The target is NGG1p interacting factor NIF3 from candidate-phyla bacteria, possibly a single domain of it, and the binder is a 124-residue nanobody. The structures and binding changes described here come from computation, and none has been observed in an experiment.

Target sequence: MTLIESNFVLIRTAVPVAGASKVREAMGAAGAGQQGNYSHCSGSHASTGRFIPLEGAHPAIGQIGQPEEVIEETIEMMCHKDLVENVVLALRGAHPYEEPPIDILPRYDIK

Starting nanobody: EVQLVESGGGLVQPGGSLRLSCAASGRTSRIIFKGWYRQAPGKGRELVAGIVVAVDVTGYADSVKGRFTISRDNAKNTLYLQMNSLRPEDTAVYYCAFTETSVVGGELPIPYYWGQGTLVTVSS

In silico complex, binder last:
């Protein structure tokens, strides 16, 4: 058996729960989560976002210099590598954070 | 099948403005993303601005945020890019492109439809 790199990546972000629906929809509508005859396929879980805004930040939540904890949803969606740029742009357009955490993770298949 | 024709490019001084248009013809029912891309000399194409069709969400590259505005007129089947506060580094051939979805097996298309491009030159 051989691991081969997939043409699909996993895109992961975290968003305050109030904004999660909007971000999931934007990613799906841009082509993420398309699996066979299904669209908008995603996985998600509750998470806690922790950060301290620094001087020069324009935080959606919290005050400069104060530790913050936010109830978030971590969203994961599979995406064909050719659509990653479109999906990331849609994600940024829908996300409430100035600098949203966006991870693009390689996937592998077993041949 | 979709055909795209860009217009509105030209020579402009730094700080100036231009409005690009992309007239689309043909069947657009499967289009999921409409975008403006640019290619500066010796560089690859980069996405500048886009609209996610189903939810009407717009996004912008960091280099153009606050200066460029993407919009569309569905009645005229036309995509626009308003470019304000232009800089020499905005000099490029600008392309519109529409991305079509596929319903088959998780395989998704790359952008299928490109315009011919329109040159924007920003120079003092």
């Amino acid at each position: 058996m051989t691991l081969i790199e997939s043409n699909f990546v996993l895109i992961r972000t975290a968003v305050p729960v109030a904004g999660a629906s909007k971000v999931r929809e934007a990613m799906g509508a841009a082509g993420a989560g398309q699996q066979g005859n299904y669209s908008h396929c995603s996985g998600s879980h509750a998470s806690t976002g922790r950060f301290i805004p620094l001087e020069g930040a324009h935080p959606a939540i919290g005050q400069i210099g104060q530790p913050e904890e936010v109830i978030e949803e971590t969203i994961e969606m599979m995406c064909h590598k050719d659509l990653v740029e479109n999906v990331v742009l849609a994600l940024r357009g829908a996300h409430p954070y100035e600098e949203p955490p966006i991870d693009i993770l390689p996937r592998y298949d077993i041949k | 099948e979709v055909q795209l024709v860009e217009s509105g490019g030209g020579l402009v001084q730094p700080g100036g403005s231009l409005r690009l248009s992309c007239a689309a013809s043909g069947r657009t029912s499967r289009i999921i993303f409409k975008g403006w891309y640019r290619q500066a000399p010796g560089k690859g194409r980069e996405l500048v601005a886009g609209i996610v069709v189903a939810v009407d969400v717009t996004g912008y590259a960091d280099s153009v945020k606050g200066r460029f505005t993407i919009s569309r007129d569905n009645a005229k089947n036309t995509l626009y890019l308003q470019m304000n506060s232009l800089r020499p580094e905005d000099t490029a051939v600008y392309y519109c492109a529409f991305t079509e979805t596929s319903v088959v097996g998780g395989e998704l298309p790359i952008p299928y439809y490109w315009g011919q491009g329109t040159l924007v030159t920003v120079s003092s």

Residues are numbered sequentially along each chain, not by an antibody scheme. The starting design sits mainly against target helices. The nanobody's CDR1 residue Phe33 rests on target Asn86 and Leu89, and its framework Leu47 on target Glu85 and Leu89. Its Tyr37 and Thr99 both hydrogen-bond to target Asn86. In CDR2, Val52, Val55 and Val57 cover a patch formed by target Glu25, Ala29, Ala30, Ala90 and Gly93. In CDR3, Leu108 lies against target His80 and Ile110 against target Asp82.

Each round makes a substitution in the nanobody and compares it with the baseline, the best design so far.

In round 1, what is the verdict on Gly59Tyr, in CDR2?

Result: Very unfavourable, with much weaker predicted binding. Gly59 only grazes target Leu89, and with tyrosine there the complex cannot be modelled with confidence. Glycine has no side chain, so a large ring may simply find no room. The baseline stays.

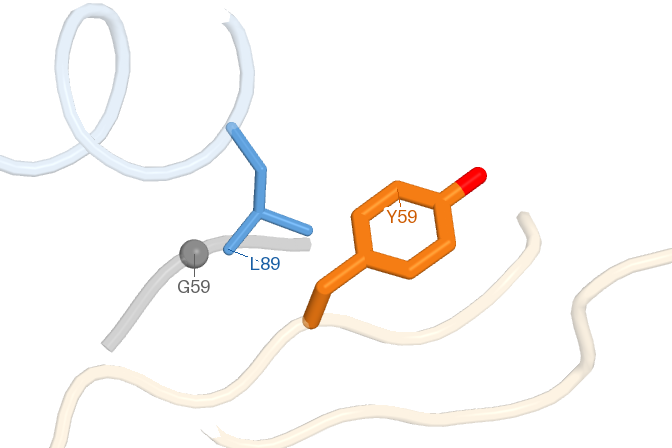
Gly59Tyr near target Leu89, with the old side chain in gray, the new one in orange and target residues in blue. Here and below, any dashes link polar atoms that lie close in one sampled model; only those that persist from model to model count as bonds in the text.

In round 2, is the CDR3 variant Gly106Ser worse at binding than the baseline?

Result: No, it is predicted to be far better. Glycine brushes target Phe8, Gln34 and Gly36, and serine touches Phe8 and His80 just as lightly. The gains appear further along the loop, where nanobody Leu108 and Ile110 form backbone hydrogen bonds to target His80 and Asp82 respectively, though nanobody Phe33 leaves target Leu89. Serine is less flexible than glycine and may help settle the loop. Gly106Ser joins the baseline.

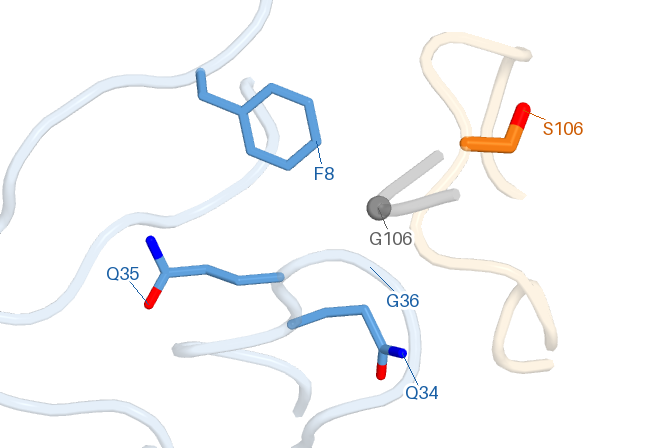
Gly106Ser with target Phe8, Gln34, Gln35 and Gly36.

In round 3, does Phe33Tyr, in CDR1, hurt binding?

Result: Yes, it hurts predicted binding. Both rings lie against target Asn86, and nanobody Val57 even adds contact with target Ala90, so the contacts do not explain the decline. The added hydroxyl may be costly to bury without a hydrogen-bond partner. Phe33 stays.

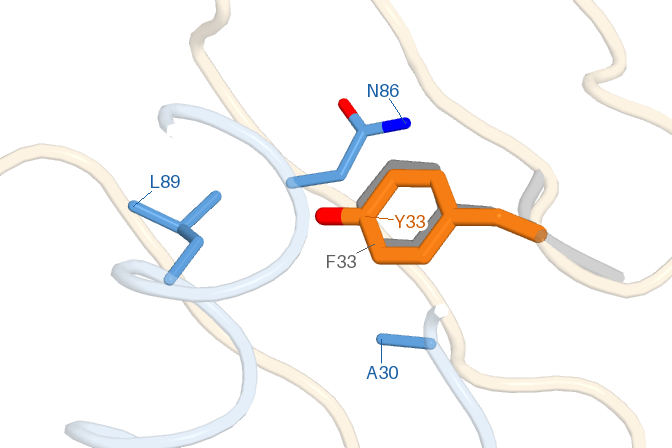
Phe33Tyr with target Ala30, Asn86 and Leu89.

In round 4, does Gly50Asn, in CDR2, make the nanobody a weaker binder?

Result: Yes, weaker by prediction. Where glycine just skims target Leu89, asparagine presses against it and hydrogen-bonds to both the backbone and side chain of target Asn86. Nanobody Phe33 also gains target Ala30, Leu83 and Val87. However, nanobody Thr99 loses its hydrogen bond to Asn86, while Val52 and Val57 come away from target Ala90 and Gly93. The new side chain seems to make its contacts at the expense of an existing fit, and it is not kept.

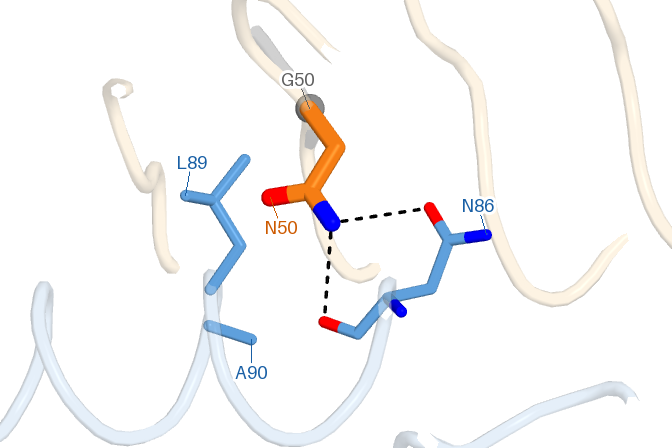
Gly50Asn with target Asn86, Leu89 and Ala90.

In round 5, what does Phe33Leu do to the strength of the complex?

Result: It is predicted to weaken it greatly. Phenylalanine rests on target Asn86, whereas the leucine variant has no reliable placement on the target. Taken with the tyrosine result, this suggests that the site wants a flat, nonpolar ring, and that hydrophobicity alone is not enough. The baseline is unchanged.

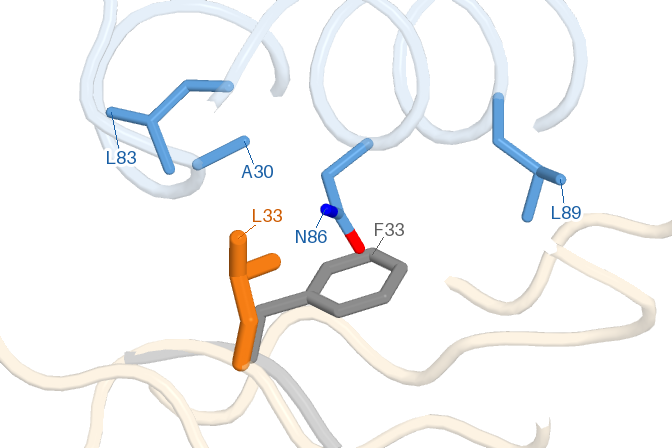
Phe33Leu with target Ala30, Leu83, Asn86 and Leu89.

In round 6, does Pro111Arg, in CDR3, help or hurt?

Result: It helps predicted binding. Neither residue keeps steady contact with the target, so the effect is probably indirect. Nanobody Thr101 now meets target Leu83 and Leu108 meets target Gln34, while the backbone hydrogen bonds from round 2 disappear. Removing proline's ring may let the loop lie differently, although the added positive charge could also matter. Pro111Arg is carried forward with Gly106Ser.

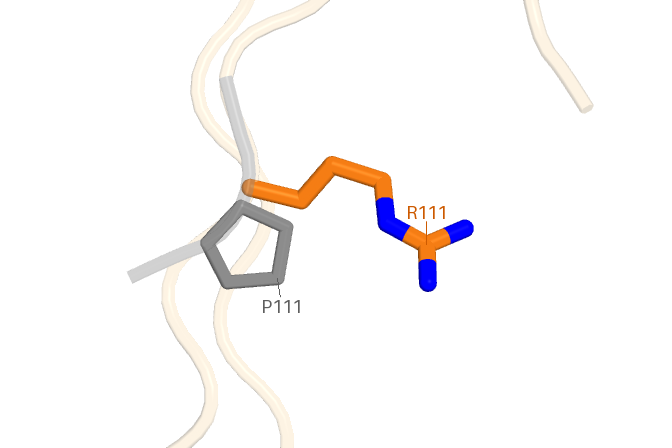
Pro111Arg, with no target residue close enough to draw.

In round 7, what is the verdict on Gly59Gln?

Result: Strongly unfavourable, with predicted binding far below the baseline. Gly59 lightly touches target Leu89 and Gly93, and glutamine leaves the binding arrangement uncertain. A flexible polar chain fares as tyrosine did, which points to a lack of space or a need for glycine's backbone freedom. Gly59 stays.

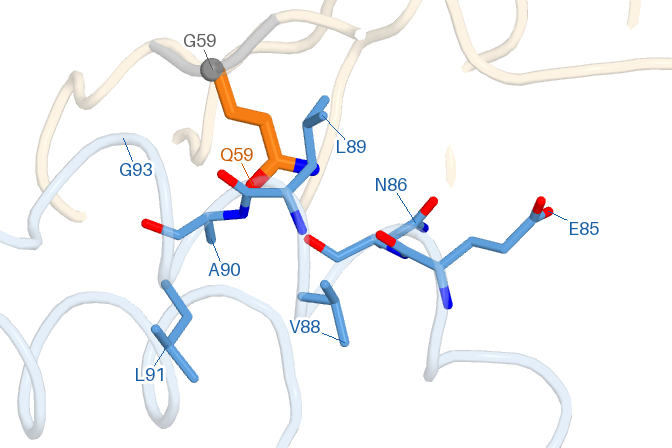
Gly59Gln, with the variant laid onto the earlier design's pose, beside target Glu85, Asn86, Val88, Leu89, Ala90, Leu91 and Gly93.

In round 8, is the CDR3 variant Leu108Asp worse at binding than the baseline?

Result: No, they are predicted to be comparable. Leucine lies against target Gln34, while the shorter, charged aspartate has no lasting contact, and nanobody Ile110 also loses target Asp82. These contacts appear to contribute little. With no clear gain, the baseline keeps Leu108.

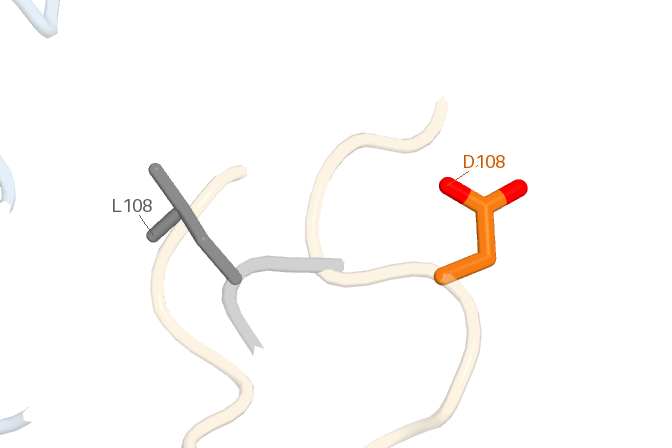
Leu108Asp, with the old binder laid onto the new pose and no target residue near enough to draw.

In round 9, does Leu108Tyr hurt binding?

Result: No, predicted binding is essentially unchanged. Tyrosine keeps leucine's contact with target Gln34, spreads onto Phe8, His80 and Leu83, and hydrogen-bonds to the backbone of Gly31. Meanwhile nanobody Thr101 loses target Leu83 and Ile110 loses target Asp82. Since aspartate and tyrosine give the same outcome, this position seems tolerant, however well connected its side chain looks. The substitution is not kept.

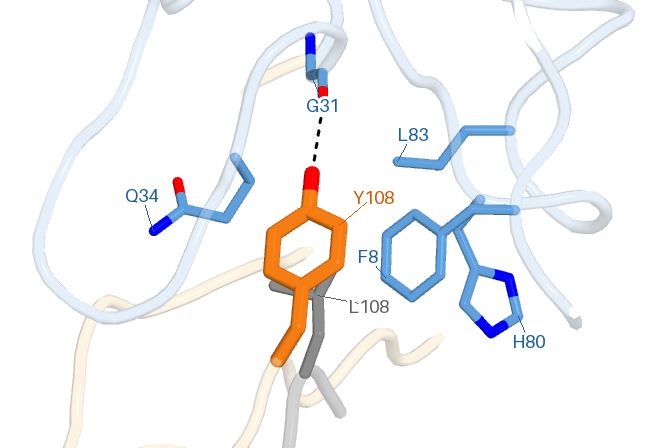
Leu108Tyr with target Phe8, Gly31, Gln34, His80 and Leu83.

In round 10, does Arg30Ser, in CDR1, make the nanobody a weaker binder?

Result: No, computed binding is about the same. Neither the long, charged arginine nor the small serine touches the target consistently, so there is probably little to gain or lose here. The baseline stands.

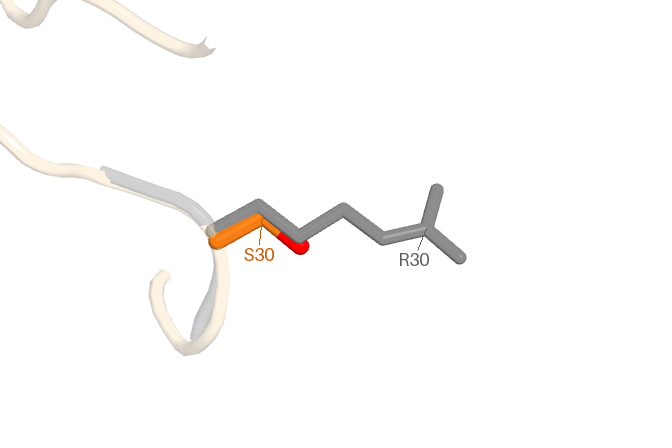
Arg30Ser, with no target residue within drawing range.

In round 11, what does Thr58Ile, in CDR2, do to the strength of the complex?

Result: Nothing notable is predicted. Both residues merely brush target Gly93, and nanobody Thr101 slips off target Leu83. Isoleucine is branched like threonine, and its extra nonpolar surface apparently finds nothing to cover. Thr58 stays.

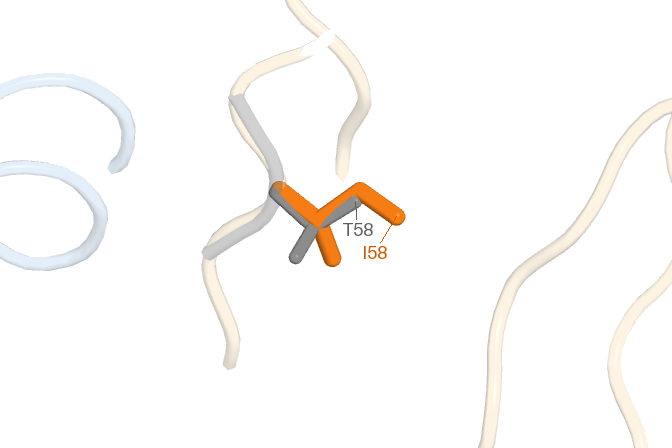
Thr58Ile, with no target residue close enough to show.

In round 12, does Gly50Trp help or hurt?

Result: It hurts predicted binding severely. Glycine's faint contact with target Leu89 gives way to a complex with no dependable geometry. Asparagine already disturbs this region, and the much larger tryptophan does worse, as expected if the target helix needs this space left open. Gly50 stays.

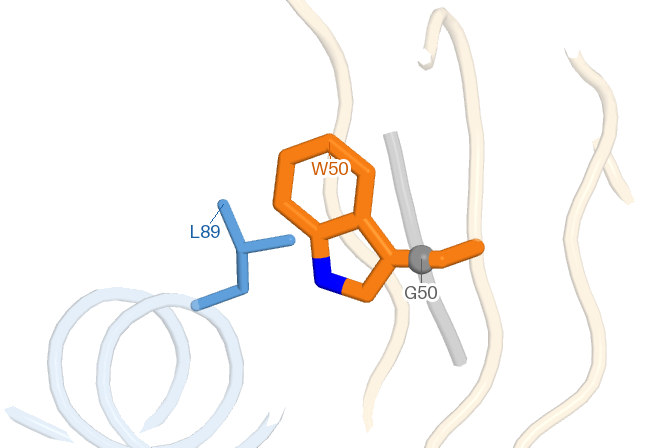
Gly50Trp beside target Leu89.

In round 13, what is the verdict on Pro109Arg, in CDR3?

Result: Favourable, as predicted binding improves. Neither proline nor arginine holds a contact with the target, but nanobody Ser106 now settles against target Gly36 and Leu108 against target His80. As at position 111, the loop may benefit from losing a proline, though that cannot be separated from gaining an arginine. Pro109Arg joins Gly106Ser and Pro111Arg in the baseline.

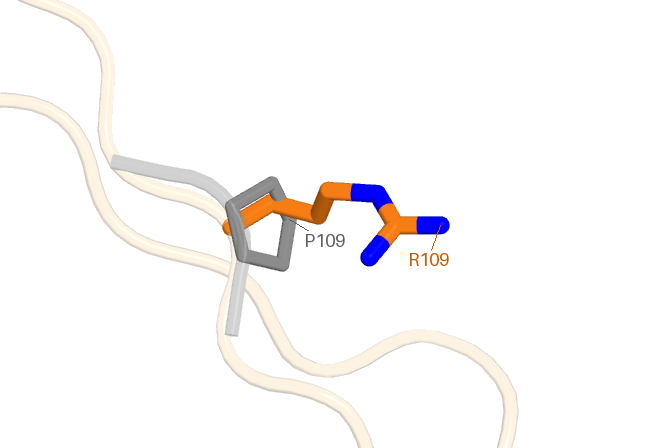
Pro109Arg, with no target residue near enough to appear.

In round 14, is the CDR3 variant Ile110Val worse at binding than the baseline?

Result: No, their predicted binding is similar. Isoleucine now rests on target His80 and Leu83, and valine keeps Leu83 while trading His80 for Asp82. Both are compact, branched and nonpolar, which probably lets them fill the same role. Ile110 is retained.

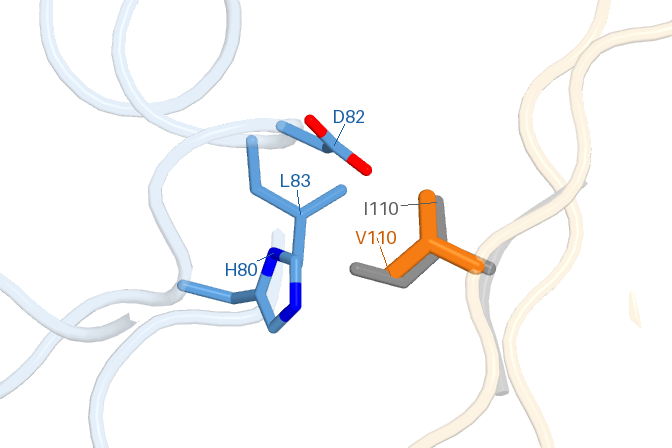
Ile110Val with target His80, Asp82 and Leu83.

In round 15, does Ile110Arg hurt binding?

Result: Yes, it is predicted to hurt a great deal. Arginine preserves the contacts with target His80 and Leu83, adds a hydrogen bond to His80 and forms a salt bridge with Asp82. Nanobody Ser106, however, loses target Gly36. The new polar bonds may not repay the cost of pulling a charge out of water and fitting a long chain here. The baseline stays.

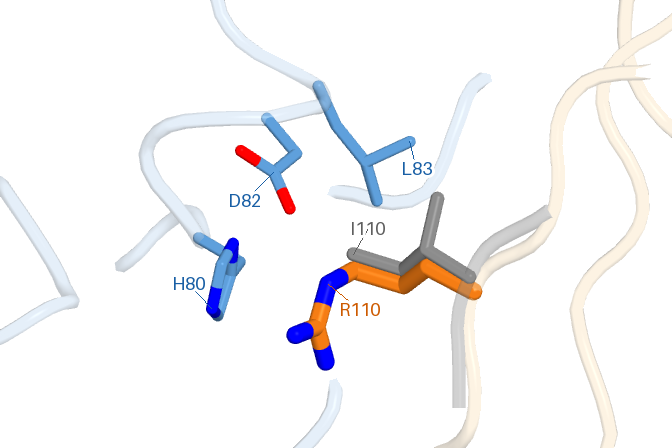
Ile110Arg with target His80, Asp82 and Leu83.

In round 16, does Ser106Arg make the nanobody a weaker binder?

Result: No, predicted binding barely moves. Serine and arginine both lie against target Gly36. That such different side chains perform alike fits the idea that the gain in round 2 comes from replacing glycine. Ser106 stays.

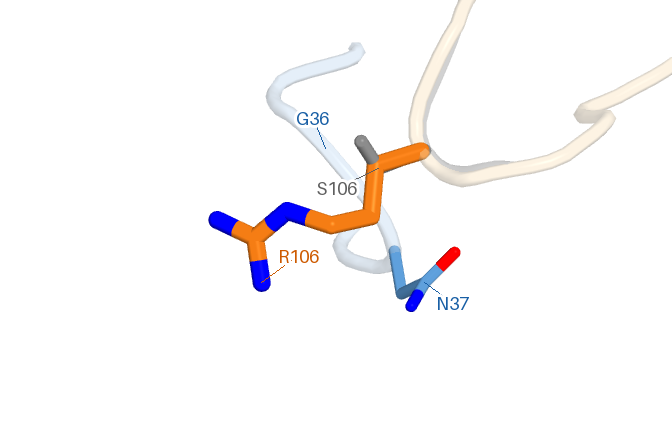
Ser106Arg with target Gly36 and Asn37.

In round 17, what does Ile110Phe do to the strength of the complex?

Result: It weakens the modelled complex sharply. Phenylalanine touches target His80 and Leu83 just as isoleucine does, but nanobody Thr101 loses target Leu83 and Ser106 loses target Gly36. Arginine also costs that Gly36 contact while valine does not, suggesting that larger side chains displace the loop. The substitution is not kept.

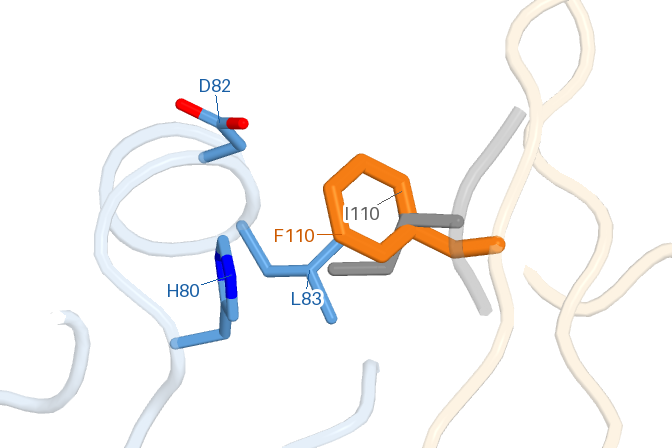
Ile110Phe with target His80, Asp82 and Leu83.

The best design is the baseline from round 13, carrying Gly106Ser, Pro109Arg and Pro111Arg. It is predicted to bind far better than the starting nanobody, and its interface is modelled with confidence.

Final nanobody: EVQLVESGGGLVQPGGSLRLSCAASGRTSRIIFKGWYRQAPGKGRELVAGIVVAVDVTGYADSVKGRFTISRDNAKNTLYLQMNSLRPEDTAVYYCAFTETSVVGSELRIRYYWGQGTLVTVSS

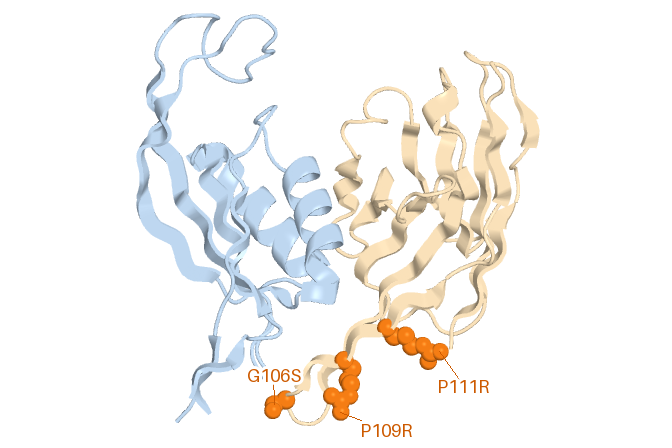
The whole final complex, with the target pale blue, the binder pale orange and side chains that differ from the start as orange spheres.

For this target, the predictions favor a close fit to the helix bearing Asn86 and Leu89. Target Asn86 meets nanobody Phe33 and hydrogen-bonds with Tyr37, Thr99 and Tyr112, while nanobody Leu47 covers target Glu85 and Leu89. The CDR2 valines at 52, 55 and 57 supply compact nonpolar surface against target Ala26, Ala29, Ala30, Ala90, Gly93 and Ala94. Of these nanobody positions only 33 is tested, and it prefers phenylalanine to tyrosine or leucine. Nanobody positions 50 and 59 do best as glycine.

In CDR3, the predictions favor isoleucine or valine at 110, against target Leu83, along with serine or arginine in place of glycine at 106 and arginine in place of proline at 109 and 111. Nanobody positions 30, 58 and 108 tolerate the substitutions tried. What the predictions warn against is adding bulk at 50, 59 or 110, even where it brings new hydrogen bonds or a salt bridge.